# Side-chain requirements for a nanobody against TsaB

A largely helical protein surface that mixes nonpolar side chains with charged and amide groups poses a double problem: a binder must cover the former without stripping the latter of water and leaving them unpaired. The target here was such a surface on the tRNA threonylcarbamoyladenosine biosynthesis protein TsaB from Saccharospirillaceae. All structures and effects on binding were computed, not measured.

Target sequence: MMNLLSIDTTADLCSIALQAADQQYTFHESRPREHAKILLPEIQQLLQQAGLTASDLDLIVVGRGPGSFTGVRIATSVAQGLALAADCPILPVSTLQSVAYSASLTGAKSIWVALDARMSEWYFCRYQLAQLGNIPQSVSDEVVIAPKDLQLELDPQAVLVGNGWQTDYPLAESLQHFSGQVLGDILLPHAQHSLALAKQLLESNSAQAVAPEEAIPIYLRDKVTWDNKPKVGS

Starting nanobody: QVQLQESGGGLVQAGGSLRLSCVASGRIDDIEMIVWFRQAPGKERKFVAAILGEATLIAESVKGRFTISRDNAKNTVHLQMNSLKPEDTAVYYCHSLSSEEKKHYWGKGTQVTVSS

This is the structural model for those sequences.
Amino acid sequence: MMNLLSIDTTADLCSIALQAADQQYTFHESRPREHAKILLPEIQQLLQQAGLTASDLDLIVVGRGPGSFTGVRIATSVAQGLALAADCPILPVSTLQSVAYSASLTGAKSIWVALDARMSEWYFCRYQLAQLGNIPQSVSDEVVIAPKDLQLELDPQAVLVGNGWQTDYPLAESLQHFSGQVLGDILLPHAQHSLALAKQLLESNSAQAVAPEEAIPIYLRDKVTWDNKPKVGS
Amino acid sequence: QVQLQESGGGLVQAGGSLRLSCVASGRIDDIEMIVWFRQAPGKERKFVAAILGEATLIAESVKGRFTISRDNAKNTVHLQMNSLKPEDTAVYYCHSLSSEEKKHYWGKGTQVTVSS
């Protein structure tokens, strides 16, 4: 059986799932500002619990964004390093699609995902379940947008997921009286769900794993933060 | 654009220690992973250790004997190798991957030979 690792570091979240044979091992905690410090050690701990080493991995699933600028880059770098250690490919998975997948497990078929992008903006995408299984299909582009600028036709069957719906940001008039169901338990990606989604994407040929250098993060916003800041005296 | 250069290899008796260095001629960002590999004669290149910021990953075969560290002031990554065994004999390579450039950077390697 394949040994699969899934990681996502969206916002303050560190989420890890390891499948080894019929067992799953997980770490899923909010760790503000600790992504770089804890991700590799926690992955190593899960590998040890499973009796595996990094070289035993057959596939690494990584949340490629959109999400926290620093978090997505850390997850991608770790995935790339582990993939080199294991000589295995990486499957990048949309963080928005992963949240939609979590919603699909509740039976939701029209899913609007909003993640808090700070600065009064959301990462946003709409999904619908196709005829096959629980793979959500995007029916809009993935965007970063202020919710006051969203121009949407109402869908009373839409299920609203992601921590964006919990923000106080001003909403467009069409959304101020929206009666769609918010699922308050589905806020951020979960690596176990990303792992299950990844398997379905591969099985249906809806996605292909890539070489480590091709696992490119998606930011949707410019790199205007501290990332890649030159060090003094370099 | 990064250029990597390894140093610190040599001949050592079993049980001895060596410290390898990987100096980068570009900047090594705290969120770019630096990896050490080794290749024994006639064998495939194998993972040894990696560092991302202060976080590390060590191959099981050298865990407890090797440590990896970073000196950001000198843009250098070190591999401290203790309790060396003849099976540690290999050419050791430093590696970095830039996803923005989609490019692997390799050093030329440094030979470590551990005699019985």

Residues were numbered sequentially along each chain, without an antibody numbering scheme. Each step mutated the baseline, the best design up to that point.

## CDR2 and the CDR3 contact around target Gln80

Step 1 put tyrosine in place of Ala55, which lay against the target's Leu40 and Pro41, and serine in place of Leu57, which touched its Gln44. Predicted affinity stood far below the baseline. No reliable binding arrangement emerged. The ring may have crowded the helix, or serine may have covered too little of it.

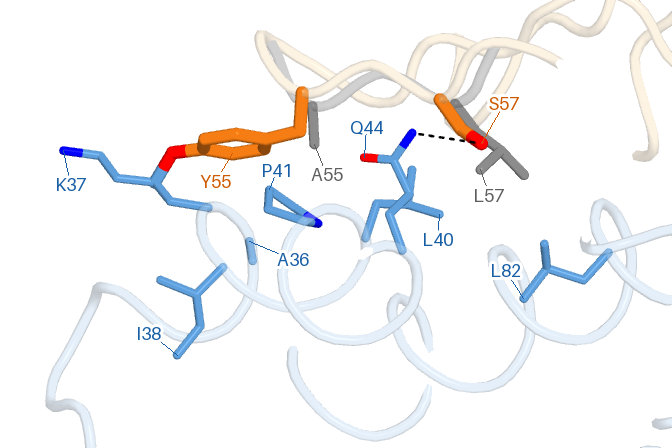
Tyr55 and Ser57 near target Leu40, Pro41 and Gln44, with old side chains gray, new ones orange and target residues blue. Dashes in these pictures mark polar contacts in a single prediction; the description keeps to bonds found in a majority of the models.

Step 2 put tyrosine in place of Arg27, which grazed target Lys231, and glutamine in place of Leu97, which rested on target Gln80, Leu84, Pro212 and Glu213. The pair appeared detrimental to predicted binding. Tyr27 found no lasting partner, and Gln97 kept only Gln80 and Glu213. Lost nonpolar contact may have outweighed gains elsewhere, including a hydrogen bond to target Ser77.

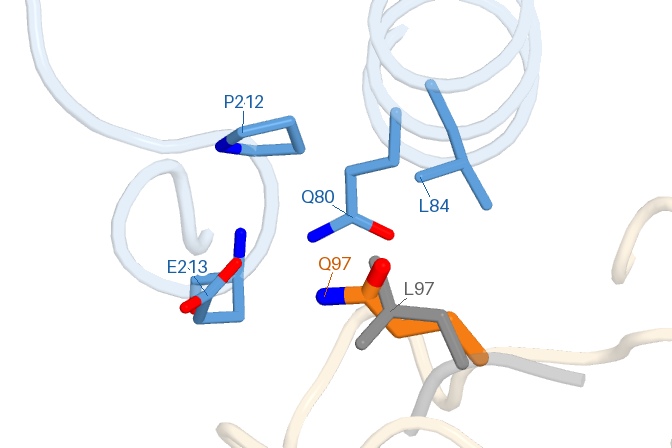
Glutamine in place of Leu97, with target Gln80, Leu84, Pro212 and Glu213.

Step 3 put glycine in place of Leu52, which brushed target Ala36, Ser77 and Val78, and isoleucine in place of Leu97, on the Gln80 patch. When these were modeled, the complex was destabilized. Ile97 kept that patch except Gln80, but the nanobody shifted, and its Asp29 and Ile31 lost their hold on target Arg73. Removing the side chain at 52 may have let CDR1 slip.

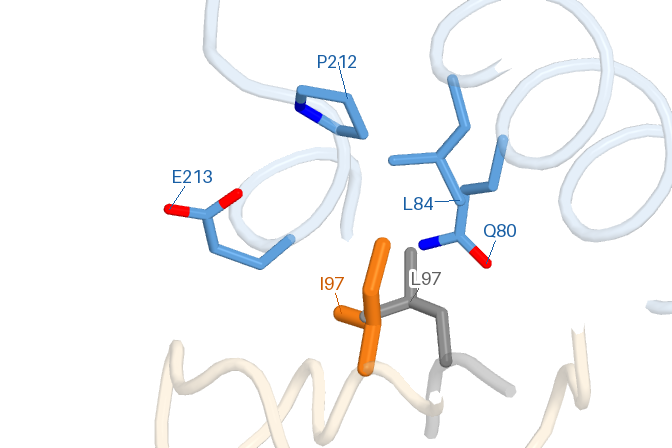
Isoleucine in place of Leu97, with target Gln80, Leu84, Pro212 and Glu213.

## The three loops, from target Arg73 to Glu214

Step 4 put glycine in place of Asp30, which had no persistent contact, and leucine in place of Ile58, which skimmed target Gln44. Predicted affinity stood about level with the baseline. Both new residues touched the target only lightly. The binder's Asp29 and Ile31 lost contacts with target Arg73 while its Glu32 gained packing there, perhaps in compensation.

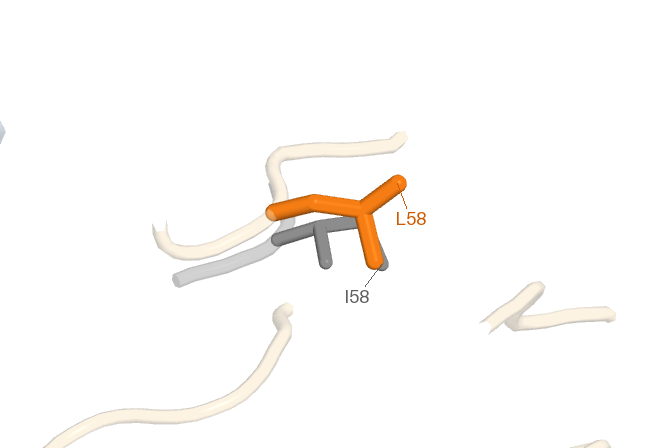
Leucine in place of Ile58, with no target residue near enough to draw.

Step 5 put aspartate in place of Glu32, a salt-bridge partner of target Arg73, and glutamine in place of Leu97, which spanned the Gln80 patch. The combination appeared unfavorable for computed binding. Asp32 only grazed Arg73 and Ser77, and Gln97 retained Gln80 alone. Either the missing ion pair or the reduced packing could have been responsible.

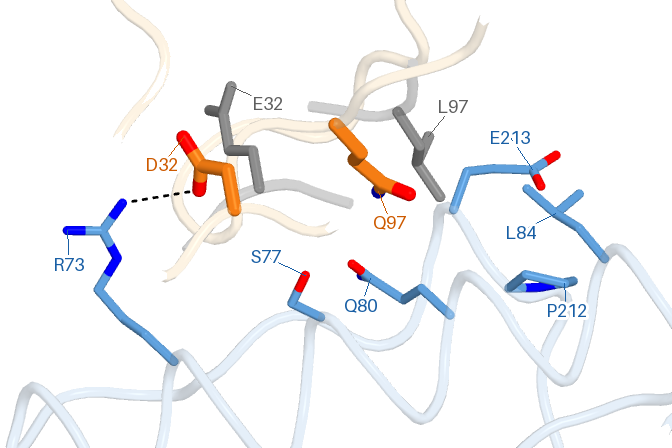
Asp32 and Gln97 with target Arg73, Ser77, Gln80 and Leu84.

Step 6 put glutamine in place of both Leu57, which contacted target Gln44, and Glu100, which had no regular partner. In the model, the complex was severely destabilized. No dependable arrangement was found. Together with step 1, this suggested that position 57 needed a nonpolar side chain, although neither step isolated it.

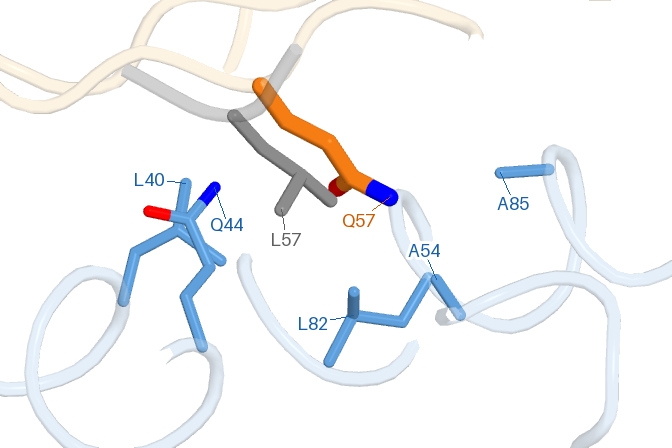
Glutamine in place of Leu57, with target Leu40, Gln44 and Leu82.

Step 7 put arginine in place of Asp30 and glycine in place of Glu100, neither of which had touched the target consistently. Predicted affinity fell far below the baseline. The new residues also lacked partners, but the nanobody moved: Ile31 lost its backbone hydrogen bond to target Ser77, and Leu97 left target Pro212 and Glu213. Local contacts did not explain this, though altered charge or loop flexibility might have.

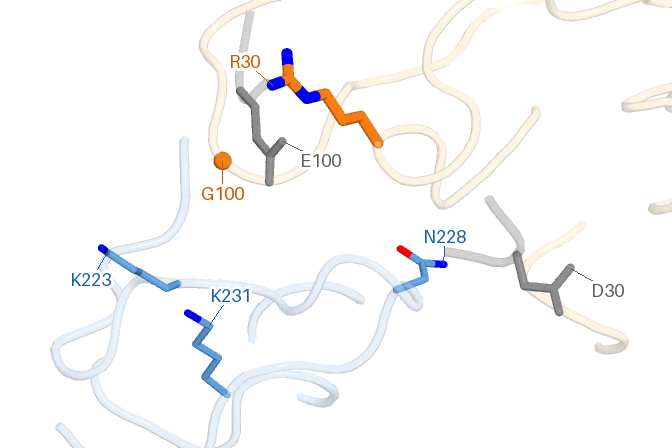
Arg30 and Gly100 with target Lys223, Asn228 and Lys231.

Step 8 put leucine in place of Asp29, which was ion-paired with target Arg73, and tyrosine in place of Leu97, on the Gln80 patch. The mutations appeared largely inconsequential for predicted binding. The nanobody repositioned, with Tyr97 against target Thr76 and Gln80. Salt bridges from its positions 29 and 102 disappeared, possibly offset by new packing on target Thr70 and Ala36.

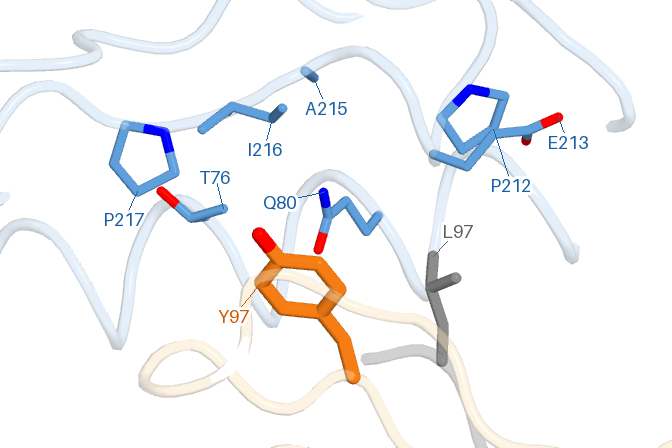
Tyrosine in place of Leu97, with target Thr76, Gln80, Pro212 and Glu213.

Step 9 put threonine in place of Ile31, which lay on target Arg73 and Ile74 and bonded through its backbone to Ser77, and aspartate in place of Leu52, near target Val78. Modeling the pair greatly destabilized the complex. No trustworthy arrangement remained. Both mutations added polarity beside nonpolar surface, where a carboxylate would probably be especially costly to bury.

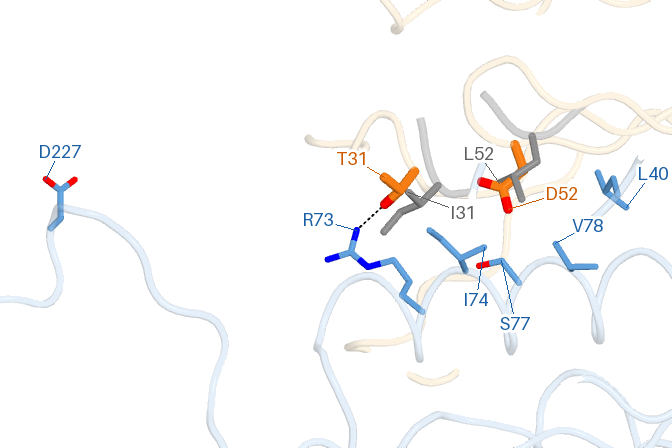
Thr31 and Asp52 with target Arg73, Ile74, Ser77 and Val78.

Step 10 put histidine in place of both the unengaged Glu100 and Lys102, which formed a salt bridge with target Glu214 and packed against Ile216. Computed affinity stood below the baseline. His100 grazed target Arg73, His102 only brushed Ile216 and Pro217, and the nanobody shifted, drawing Leu97 off Pro212 and Glu213. Histidine, shorter and mostly neutral, was probably a poor substitute for lysine.

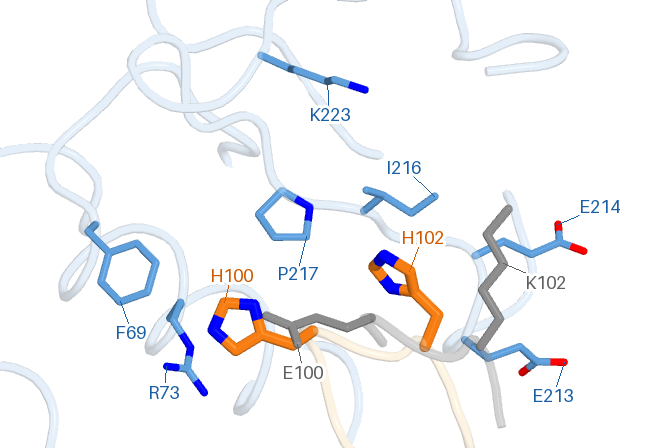
His100 and His102 with target Arg73, Glu214, Ile216 and Pro217.

## The face formed by target Leu40, Gln44 and Ser77

Step 11 put glycine in place of Ala55, which abutted target Leu40 and Pro41, and isoleucine in place of Leu97, on the Gln80 patch. The pair appeared strongly beneficial to predicted binding and entered the baseline. Gly55 lay lightly along target Ala36, Lys37, Leu40 and Pro41, while Ile97 contacted Gln80 and Glu213. The binder's Leu52 now packed on Ala36, its Phe37 reached Ala85, and its Ile58 backbone hydrogen-bonded to Gln44. Removing a methyl group may have let CDR2 settle against the helix. Ile97 had accompanied a loss in step 3, however, and neither mutation was tested alone.

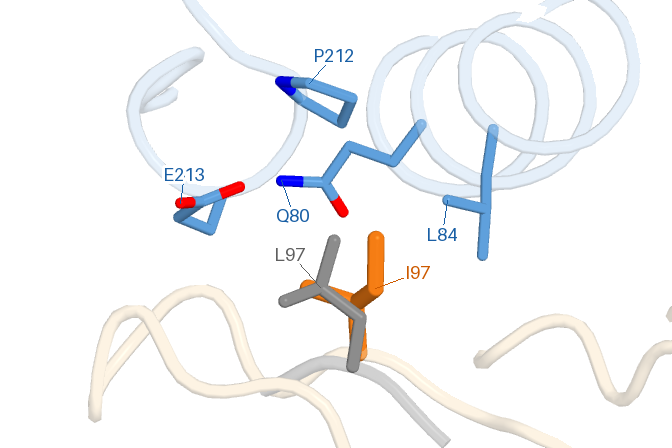
Isoleucine in place of Leu97, with target Gln80, Leu84, Pro212 and Glu213.

Step 12 put serine in place of Ala50 and lysine in place of Thr56. Both had lightly touched target Leu40, and Thr56 also Pro41 and Gln44. The modeled complex was strongly destabilized. These contacts persisted, and the binder's His104 came off target Leu84, which hardly explained so large an effect. Added polarity beside Leu40 may have contributed.

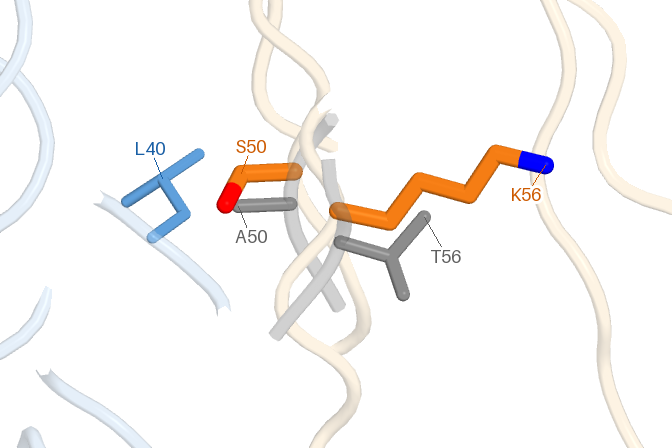
Ser50 and Lys56 with target Leu40.

Step 13 put leucine in place of Met33, which reached target Leu40, Ser77, Val78, Gly81 and Leu82, and isoleucine in place of Leu52, which rested on target Ala36 and Ile74. Predicted affinity stood above the baseline, and both were retained. Leu33 sat on Gln80 and Gly81, Ile52 took over Ser77 and Val78, and the binder's Leu57 reached Leu82. The hydrogen bond to Gln44 passed from Ile58 to Thr56. Branched side chains may have fitted this surface better, enough to outweigh the loss of Lys102's salt bridge.

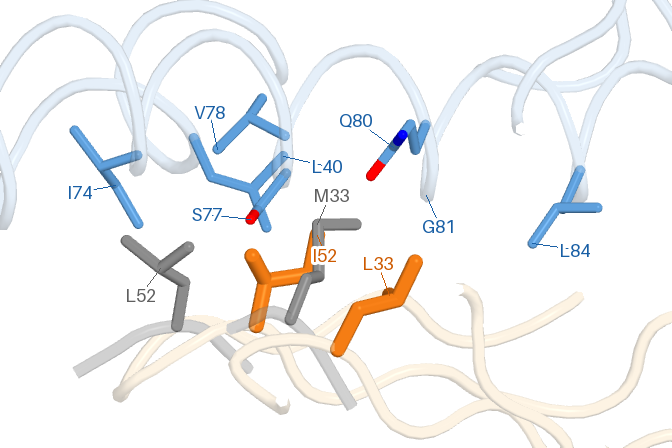
Leu33 and Ile52 with target Ser77, Val78, Gln80 and Gly81.

Step 14 put threonine in place of Ile28, which had no stable contact, and aspartate in place of Glu32, which packed and ion-paired with target Arg73. The mutations appeared favorable for computed binding and were kept. Thr28 remained unengaged, while Asp32 preserved both interactions and added a hydrogen bond to target Ser77. The nanobody shifted, bringing Leu33 onto Ser77 and Ile52 onto Leu40. Aspartate had not formed the salt bridge in step 5, so its fit probably depended on the surrounding residues.

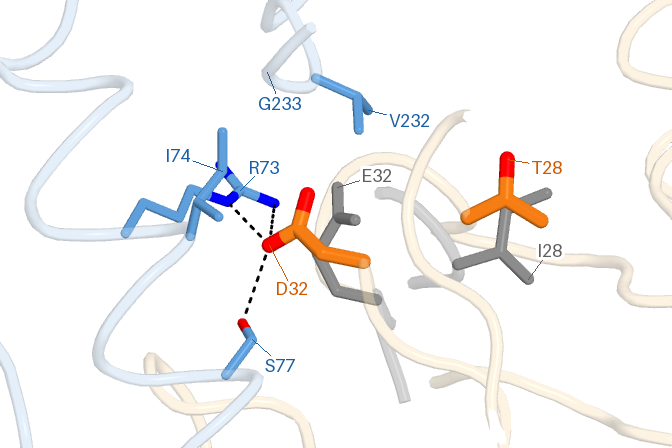
Thr28 and Asp32 with target Arg73, Ile74 and Ser77.

## What the predictions favored at this site

The best design carried Thr28, Asp32, Leu33, Ile52, Gly55 and Ile97. It had a confidently modeled interface and was predicted to bind far better than the starting nanobody.

Final sequence: QVQLQESGGGLVQAGGSLRLSCVASGRTDDIDLIVWFRQAPGKERKFVAAIIGEGTLIAESVKGRFTISRDNAKNTVHLQMNSLKPEDTAVYYCHSISSEEKKHYWGKGTQVTVSS

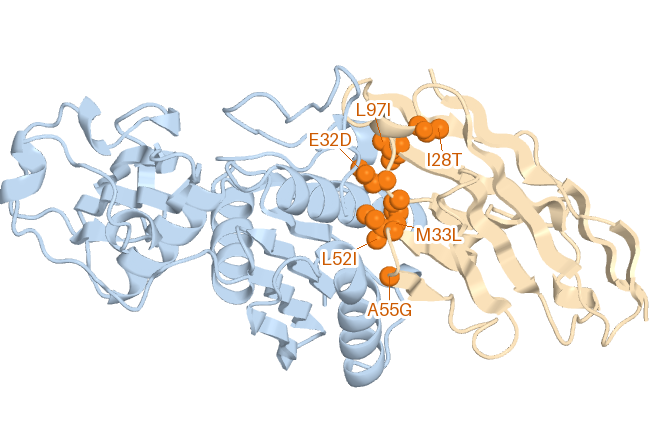
The final complex, with the target pale blue, the binder pale orange and side chains that differ from the start as orange spheres.

The predictions favored a nonpolar center. Binder Leu33, Ile52 and Leu57 together covered target Leu40, Ile74, Val78 and Gly81, while Phe37, Phe47, His95, His104 and Trp106 gathered around target Leu84 and Ala85. Position 97 accommodated an aliphatic side chain against target Gln80, Pro212 and Glu213. Small size seemed to suit position 55, where the glycine backbone ultimately hydrogen-bonded to the backbone of target Ala36.

Around this center, the models favored an acid at binder position 32 for target Arg73 and Ser77, lysine at 102 for target Glu214, whose salt bridge had returned in the final design, and a backbone hydrogen bond from CDR2 to target Gln44.

They disfavored designs with a bulky ring at 55, glycine or aspartate at 52, polar residues at 31 or 57, glutamine at 97, the Ser50 and Lys56 pair, or any tested replacement of Glu100. Because every step combined mutations, these preferences remained inferences about individual positions.